Antibody mutations at an acidic, tyrosine-lined face of argininosuccinate lyase

The chemical problem here is a crowded, mixed surface. The target, argininosuccinate lyase from Rhizobiales bacterium UBA3134 (possibly one domain of it), presents an acidic stretch beside several aromatic rings, with a few basic side chains set among them. A binder must answer the negative charge, cover the rings and satisfy exposed backbone. The antibody is an Fv with a heavy chain (HC) and a light chain (LC). Structures and binding verdicts alike are computed, the verdicts resting on how the predicted interfaces score; nothing was measured.

Target sequence: MLAAQINAQAQNRQDFVLINKTGYEISEVYISTIKTNDWEENVIGDESLEDDEARTIRFANAGKACIWDLKVVYEDDDSTAVWNGIDLCKTSRVTLFYNRNSGRTSATFD

Starting antibody, HC then LC: VH: QVQLVQSGAEVKKPGSSVKVSCKASGGSFSKHLISWVRQAPGQGLEWMGGIIASSGTINYAQKFQGRVTITADESTSTAYMELSSLRSEDTAVYYCARRGYSEKSSGMDVWGKGTTVTVSS VL: QSVLTQPPSVSAAPGQKVTISCSGSSSNIGSYLVSWYQQLPGTAPKLLIYDDRRRPSGIPDRFSGSKSGTSATLGITGLQTGDEADYYCGTLYMPGRGIIVFGGGTKLTVL

The predicted pose of the binder on its target:
Amino acid sequence: MLAAQINAQAQNRQDFVLINKTGYEISEVYISTIKTNDWEENVIGDESLEDDEARTIRFANAGKACIWDLKVVYEDDDSTAVWNGIDLCKTSRVTLFYNRNSGRTSATFD
Amino acid sequence: QVQLVQSGAEVKKPGSSVKVSCKASGGSFSKHLISWVRQAPGQGLEWMGGIIASSGTINYAQKFQGRVTITADESTSTAYMELSSLRSEDTAVYYCARRGYSEKSSGMDVWGKGTTVTVSS
Amino acid sequence: QSVLTQPPSVSAAPGQKVTISCSGSSSNIGSYLVSWYQQLPGTAPKLLIYDDRRRPSGIPDRFSGSKSGTSATLGITGLQTGDEADYYCGTLYMPGRGIIVFGGGTKLTVL
């Protein structure tokens, strides 16, 4: 299976696998360092990230920064969620959750 | 550039209804949350409810449940808020506001200028 | 009573720094992104801060936002007389809910 081999060949230490367990489709993903005010470009392009889907996020030029903020935009209503202060030098997998009963977003970092 | 244009001021008697319009121009309408926020004289901001036209999602603040009806017409890019059984306490400026599309923000970045509704006998 | 608690007023001299607090709970500030709004006298509110700390285009960097646990803070440095306004914090419950909660507002006086 070529997809698994491609994922195993991550190019930057900040690269990670984003796993959507929120129950909602994600239309856009942004990542930026904690020192910038700009979210920059959507890193998943035109391909949305469905519930239970995973996507490898690759950095073209991450430099030495380890601490990043992550923002997602949900397809249905353009609502957003942000996770701040993720150490992508120590994290290769980010799993996103949403609890419909509490209204709480959460994540695990592995 | 998105603008929200609201209908003009209204003077109403207690027990009547008012319907305020909010027309979006210069941008997309259907996927964005349009909220209604009111402000009584000298008071703070009070969220009344909101609508996302494309999904049909409508939410009302509990305080207004049963008296407020929020609708949208995608063909005219117009949202409406109707408040029934008016009381003098409903005298306020009524704003529509939209969550920002271009920044995908968690906040309301486009606001109408407000519609003054005065309820008096 | 507002679910989000702000001081009713704050004041400071021109050129000084002021902070405005917004206290909530795990069910609002602790779970959702915070925005801040400035309302100049006689005008509609204007978005000042979104996504806890981000500034929309055109908002100078002397305005800052931060969040810790269930509290959020708006900071304003280099105070100007034109900053005299009411300031509101707010949260937007997402996804699929579209519910907004506002703080009670803080009147800033520049003396």

Residues are counted sequentially along each chain. The target's acidic stretch runs from Glu75 to Asp78, with Glu28 and Asp69 also in reach; its rings include Tyr24, Tyr74, Tyr98 and Trp39. In the starting model, HC Lys31 paired with target Glu75, while LC Arg53 and Arg54 paired with target Asp69. LC Asp51 did the reverse, meeting target Lys71.

1. The first round combined HC p.Ser55Tyr + p.Ile58Ala + p.Glu103Pro with LC p.Met94Gln. HC Ser55 had only grazed target Asp76, and HC Ile58 had no steady contact. HC Glu103 made a backbone hydrogen bond to Lys71; LC Met94 packed on Ser79 and hydrogen-bonded through its backbone to Tyr98. The modelled interface deteriorated, and the starting design remained the incumbent. The variant's placement was too uncertain to read new contacts, so the cause stays open among the four mutations.

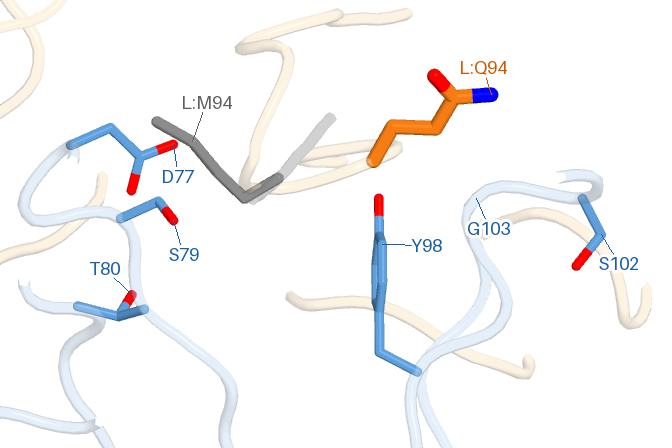
LC p.Met94Gln, with the old side chain in gray, the new one in orange and target residues, including Ser79, Tyr98 and Gly103, in blue. Here and below, any dashes link polar atoms that lie close in one sampled model; the text follows the consensus of the predictions, so the two can differ.

2. The next round made one mutation in the third LC loop, LC p.Gly96Phe. Glycine, with no side chain, had offered only a backbone hydrogen bond to target Asp77. Predicted affinity increased greatly, and this design became the incumbent. Phe96 packed on target Tyr24, Tyr74, Asp77 and Tyr98, and its backbone hydrogen-bonded to Ser79. HC Lys31 and Ser54 also gained contacts along the acidic stretch, although HC Arg99 and Glu103 lost some. The likely reason is that an aromatic side chain suits a cluster of tyrosines.

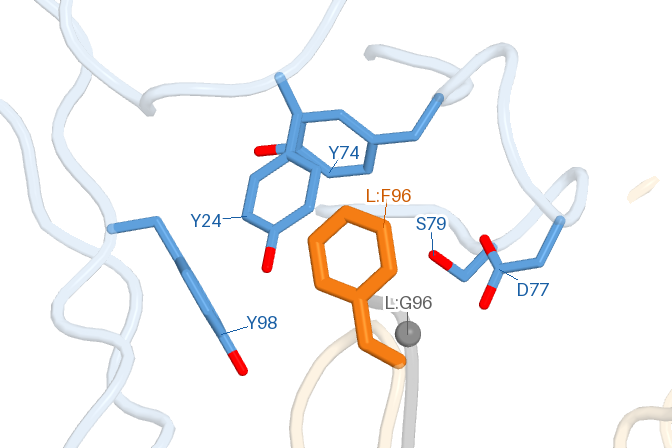
LC p.Gly96Phe beside target Tyr24, Tyr74, Asp77, Ser79 and Tyr98.

3. Attention moved to the second HC loop with HC p.Ser54Ile. The serine side chain hydrogen-bonded to the backbone of target Asp76. The mutant was far less likely to bind, by the model, and the incumbent stood. No dependable pose emerged, but isoleucine's side chain cannot hydrogen-bond, which probably cost that link.

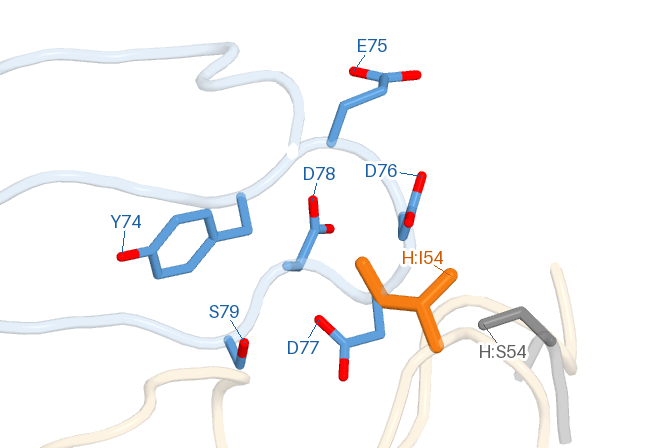
HC p.Ser54Ile, laid onto the earlier design's pose, near target Glu75, Asp76 and Asp77.

4. This round joined HC p.Ile52Arg to LC p.Arg55Lys + p.Met94Val + p.Arg97Tyr. HC Ile52 packed on target Asp77. LC Arg55 packed on Asn37 and hydrogen-bonded to it through its backbone, Met94 only brushed Ser102 and Gly103, and the Arg97 side chain hydrogen-bonded to the backbone of target Arg100. The combination came out far behind the incumbent in the prediction, which was kept. With no trustworthy pose and four mutations at once, the contacts cannot say which one mattered.

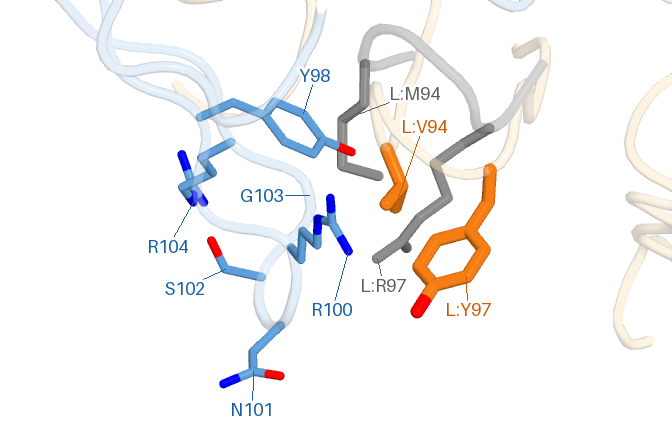
LC p.Arg97Tyr and p.Met94Val, laid onto the earlier design's pose, near target Arg100, Ser102 and Gly103.

5. LC p.Arg55Glu then tested that second-loop position alone, where the arginine packed on target Asn37 and held it with a backbone hydrogen bond. The mutation was predicted to weaken binding, so the incumbent carried on. Glu55 merely skimmed Asn37, and neighboring LC Arg54 lost its side-chain hydrogen bond to the Asn37 backbone. Placing a negative charge against a largely acidic site may be part of the cost.

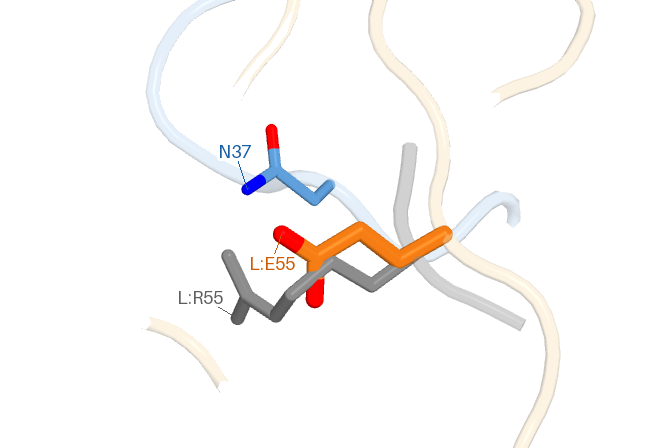
LC p.Arg55Glu beside target Asn37.

6. Four LC contact residues changed together: LC p.Asp51Trp + p.Arg53Lys + p.Arg54Lys + p.Phe96Ser. Asp51 hydrogen-bonded to target Trp39 and paired with Lys71. Arg53 and Arg54 both formed salt bridges with Asp69 and side-chain hydrogen bonds to nearby backbone; Arg53 also packed on Ile34, and Arg54 on Trp39. Phe96 covered the tyrosines. Predicted affinity decreased sharply, leaving the incumbent in place. The model gave no reliable pose. Losing the aromatic ring at 96 may have contributed, but the round cannot separate it from the other three changes.

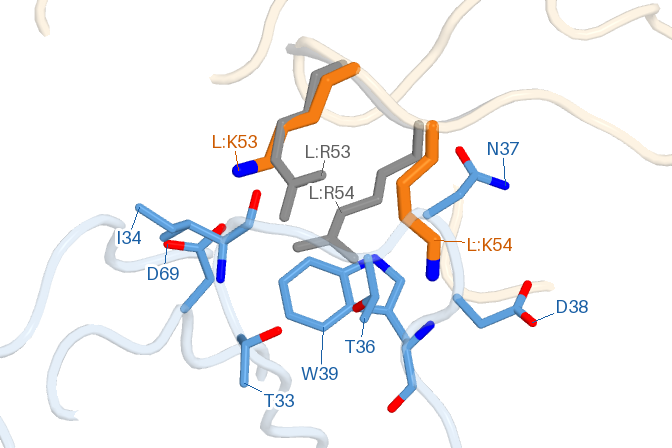
LC p.Arg53Lys and p.Arg54Lys, laid onto the earlier design's pose, near target Ile34, Trp39 and Asp69.

7. HC position 54 returned with HC p.Ser54Arg, again replacing the serine that hydrogen-bonded to the target's Asp76 backbone. The modelled interface deteriorated badly, and the incumbent was retained. Yet Arg54 did form a salt bridge with target Glu75. That attraction evidently did not compensate in the model, perhaps because arginine is so much larger than serine.

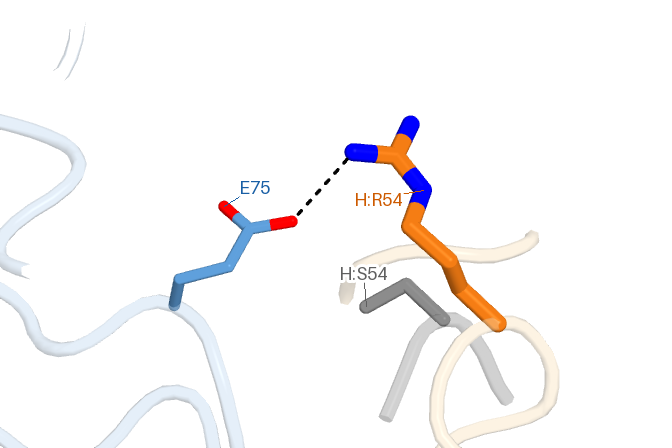
HC p.Ser54Arg, with the old binder laid onto the new pose, beside target Glu75.

8. In the first HC loop came HC p.Lys31Pro. Lys31 paired with target Glu75, hydrogen-bonded to its backbone, and packed on Asp77 and Asp78. Binding was predicted to weaken severely, so the incumbent survived. No firm pose was available; the simplest inference is that proline gives up the positive charge facing an acidic stretch.

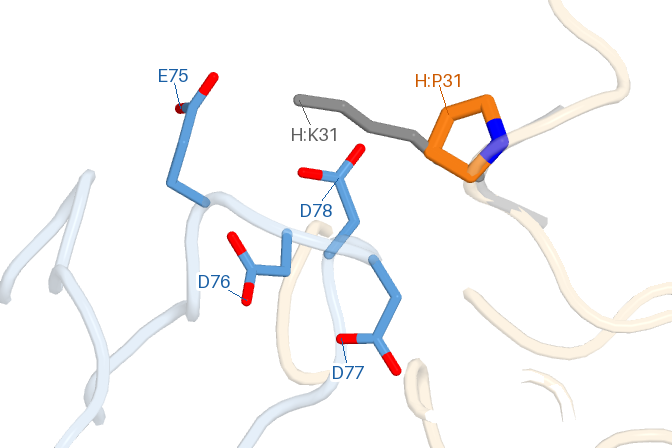
HC p.Lys31Pro, laid onto the earlier design's pose, near target Glu75, Asp76, Asp77 and Asp78.

9. HC p.Ser54Gln offered a longer side chain that, like serine's, can hydrogen-bond to the target's Asp76 backbone. It came out behind in the prediction, though not by the wide margin of the isoleucine and arginine versions, and the incumbent held. Gln54 kept the hydrogen bond, and HC Lys31 even gained a salt bridge with target Asp78. The listed contacts therefore do not explain the drop; extra size at this position is one possibility.

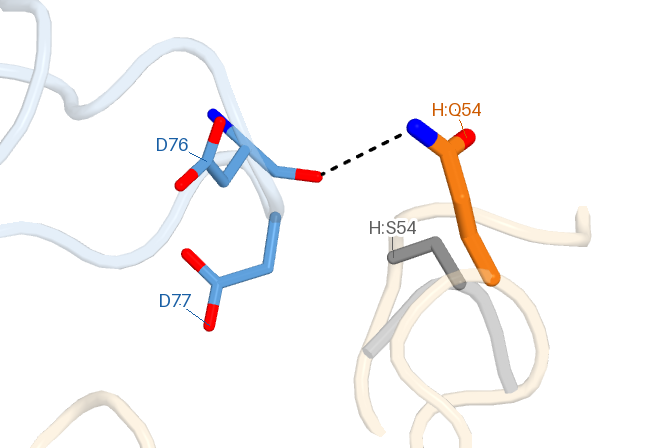
HC p.Ser54Gln beside target Asp76 and Asp77.

10. A broader round paired HC p.Tyr101Leu with LC p.Tyr50Asn + p.Asp51Ala + p.Arg54Phe. HC Tyr101 had no steady target contact, and LC Tyr50, a framework residue, only grazed Trp39 and Lys71. LC Asp51 bridged to Lys71, and LC Arg54 to Asp69. The design was much less likely to bind, by the model, and was set aside for the incumbent. No pose was secure enough to interpret. Removing two charged partners is a plausible cause, but their shares cannot be told apart.

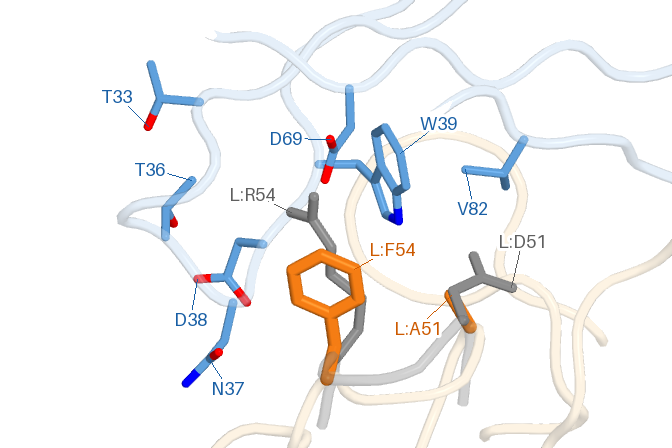
LC p.Arg54Phe and p.Asp51Ala near target Trp39, Asp69 and Val82.

11. LC p.Arg54Val examined that arginine by itself. Its side chain paired with target Asp69, hydrogen-bonded to Ser32 and to the backbone of Thr36 and Asn37, and packed on Trp39. Predicted affinity decreased by a large step, and the incumbent remained. The new pose was not dependable, but valine can supply neither the charge nor the hydrogen bonds, which probably accounts for much of the loss.

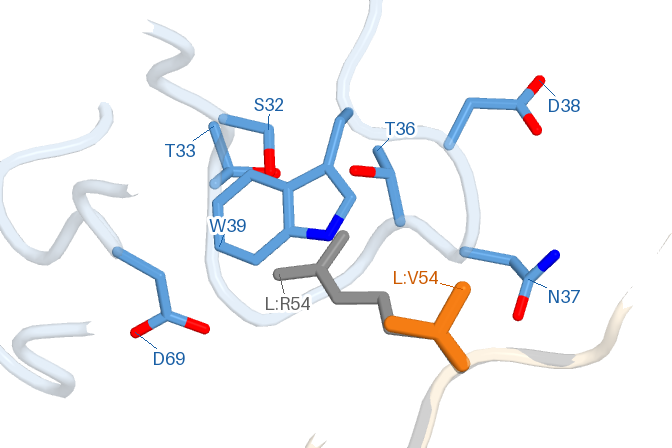
LC p.Arg54Val, laid onto the earlier design's pose, near target Ser32, Trp39 and Asp69.

12. In the first LC loop, LC p.Ser31Trp replaced a small residue that only skimmed target Arg104. The interface was predicted to weaken, and the incumbent was unchanged. Trp31 did pack on Arg104, so the contacts show a gain where the verdict shows a loss, and they leave the result unexplained.

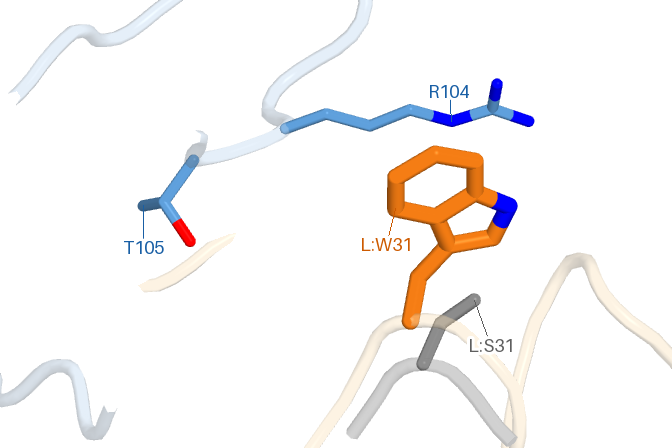
LC p.Ser31Trp beside target Arg104 and Thr105.

13. Four HC mutations followed: HC p.His32Ser + p.Ser55Arg + p.Glu103Ser + p.Ser106Asp. Three of the old residues had no steady target contact, and Glu103 barely reached Lys71. The modelled interface improved, and the combination became the new incumbent. Arg55 paired with target Asp77; Asp106 paired with Lys71 and hydrogen-bonded to Thr80; Ser103 hydrogen-bonded to Glu28 and packed on Val73. Ser32 still had no steady contact, and LC Arg97 lost its hydrogen bond to the Arg100 backbone. Better-matched charges probably helped, though no mutation was tested alone.

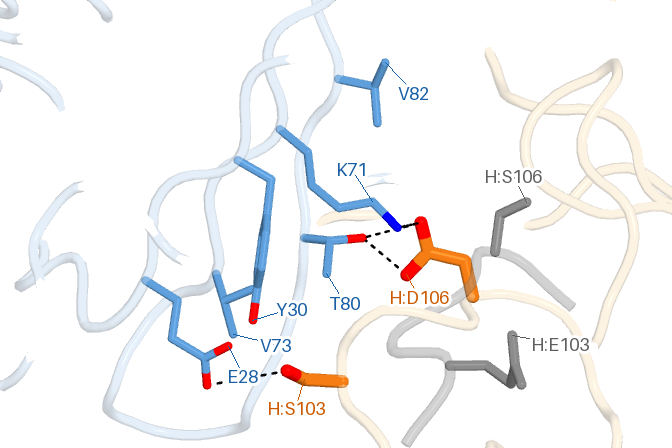
HC p.Glu103Ser and p.Ser106Asp, with the old binder laid onto the new pose, near target Glu28, Lys71, Val73 and Thr80.

14. This round set HC p.Ser105Tyr alongside LC p.Leu33Asn + p.Asp51Tyr + p.Pro95Tyr. HC Ser105 barely met target Lys71, LC Leu33 packed on Val82, Asp51 held Trp39 and Lys71, and Pro95 packed on Tyr74, Tyr98 and Thr105. The design fell far behind in the prediction, so the incumbent was kept. Tyr51 touched more residues, and Asn33 and Tyr95 gained hydrogen bonds. However, the Asp51 salt bridge disappeared, as did HC Lys31's contacts with Glu75 and Asp77. Those lost charge pairs may outweigh the gains, but the blame cannot be divided.

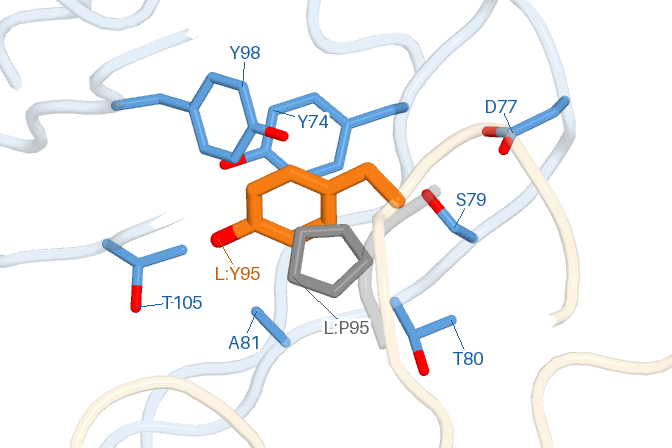
LC p.Pro95Tyr near target Tyr74, Ser79, Tyr98 and Thr105.

The overall best was thus the round 13 design, which carries LC p.Gly96Phe + HC p.His32Ser + p.Ser55Arg + p.Glu103Ser + p.Ser106Asp and is predicted to bind far more strongly than the starting antibody.

Final antibody, HC then LC: VH: QVQLVQSGAEVKKPGSSVKVSCKASGGSFSKSLISWVRQAPGQGLEWMGGIIASRGTINYAQKFQGRVTITADESTSTAYMELSSLRSEDTAVYYCARRGYSSKSDGMDVWGKGTTVTVSS VL: QSVLTQPPSVSAAPGQKVTISCSGSSSNIGSYLVSWYQQLPGTAPKLLIYDDRRRPSGIPDRFSGSKSGTSATLGITGLQTGDEADYYCGTLYMPFRGIIVFGGGTKLTVL

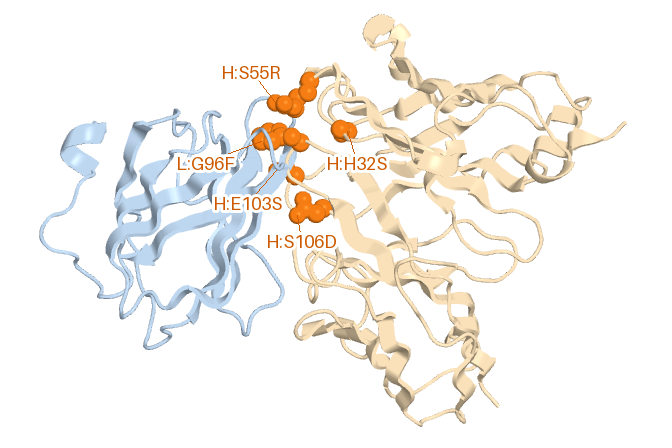
The whole final complex, with the target in pale blue, the binder in pale orange and the side chains that differ from the start as orange spheres.

What the predictions favor is a binder that matches this target's charges and fills its tyrosine cluster. The clearest gain is at LC 96, where an aromatic side chain covers Tyr24, Tyr74 and Tyr98. Against the acidic stretch, a positive HC 31 is favored, and HC 54 should stay small and polar: isoleucine, arginine and glutamine all fared worse than serine. LC 54 calls for arginine, which serves Asp69, Trp39 and nearby backbone together, and LC 55 favors arginine over glutamate. LC 31 is better small than as tryptophan.

Other lessons are looser because the mutations came in groups. Keeping an acid at LC 51 and arginine at LC 53 looks prudent, as does placing arginine at HC 55, serine at HC 103 and aspartate at HC 106. What to avoid is surrendering a charge pair or adding bulk merely to gain contact: several variants made new contacts and were still predicted to bind less well.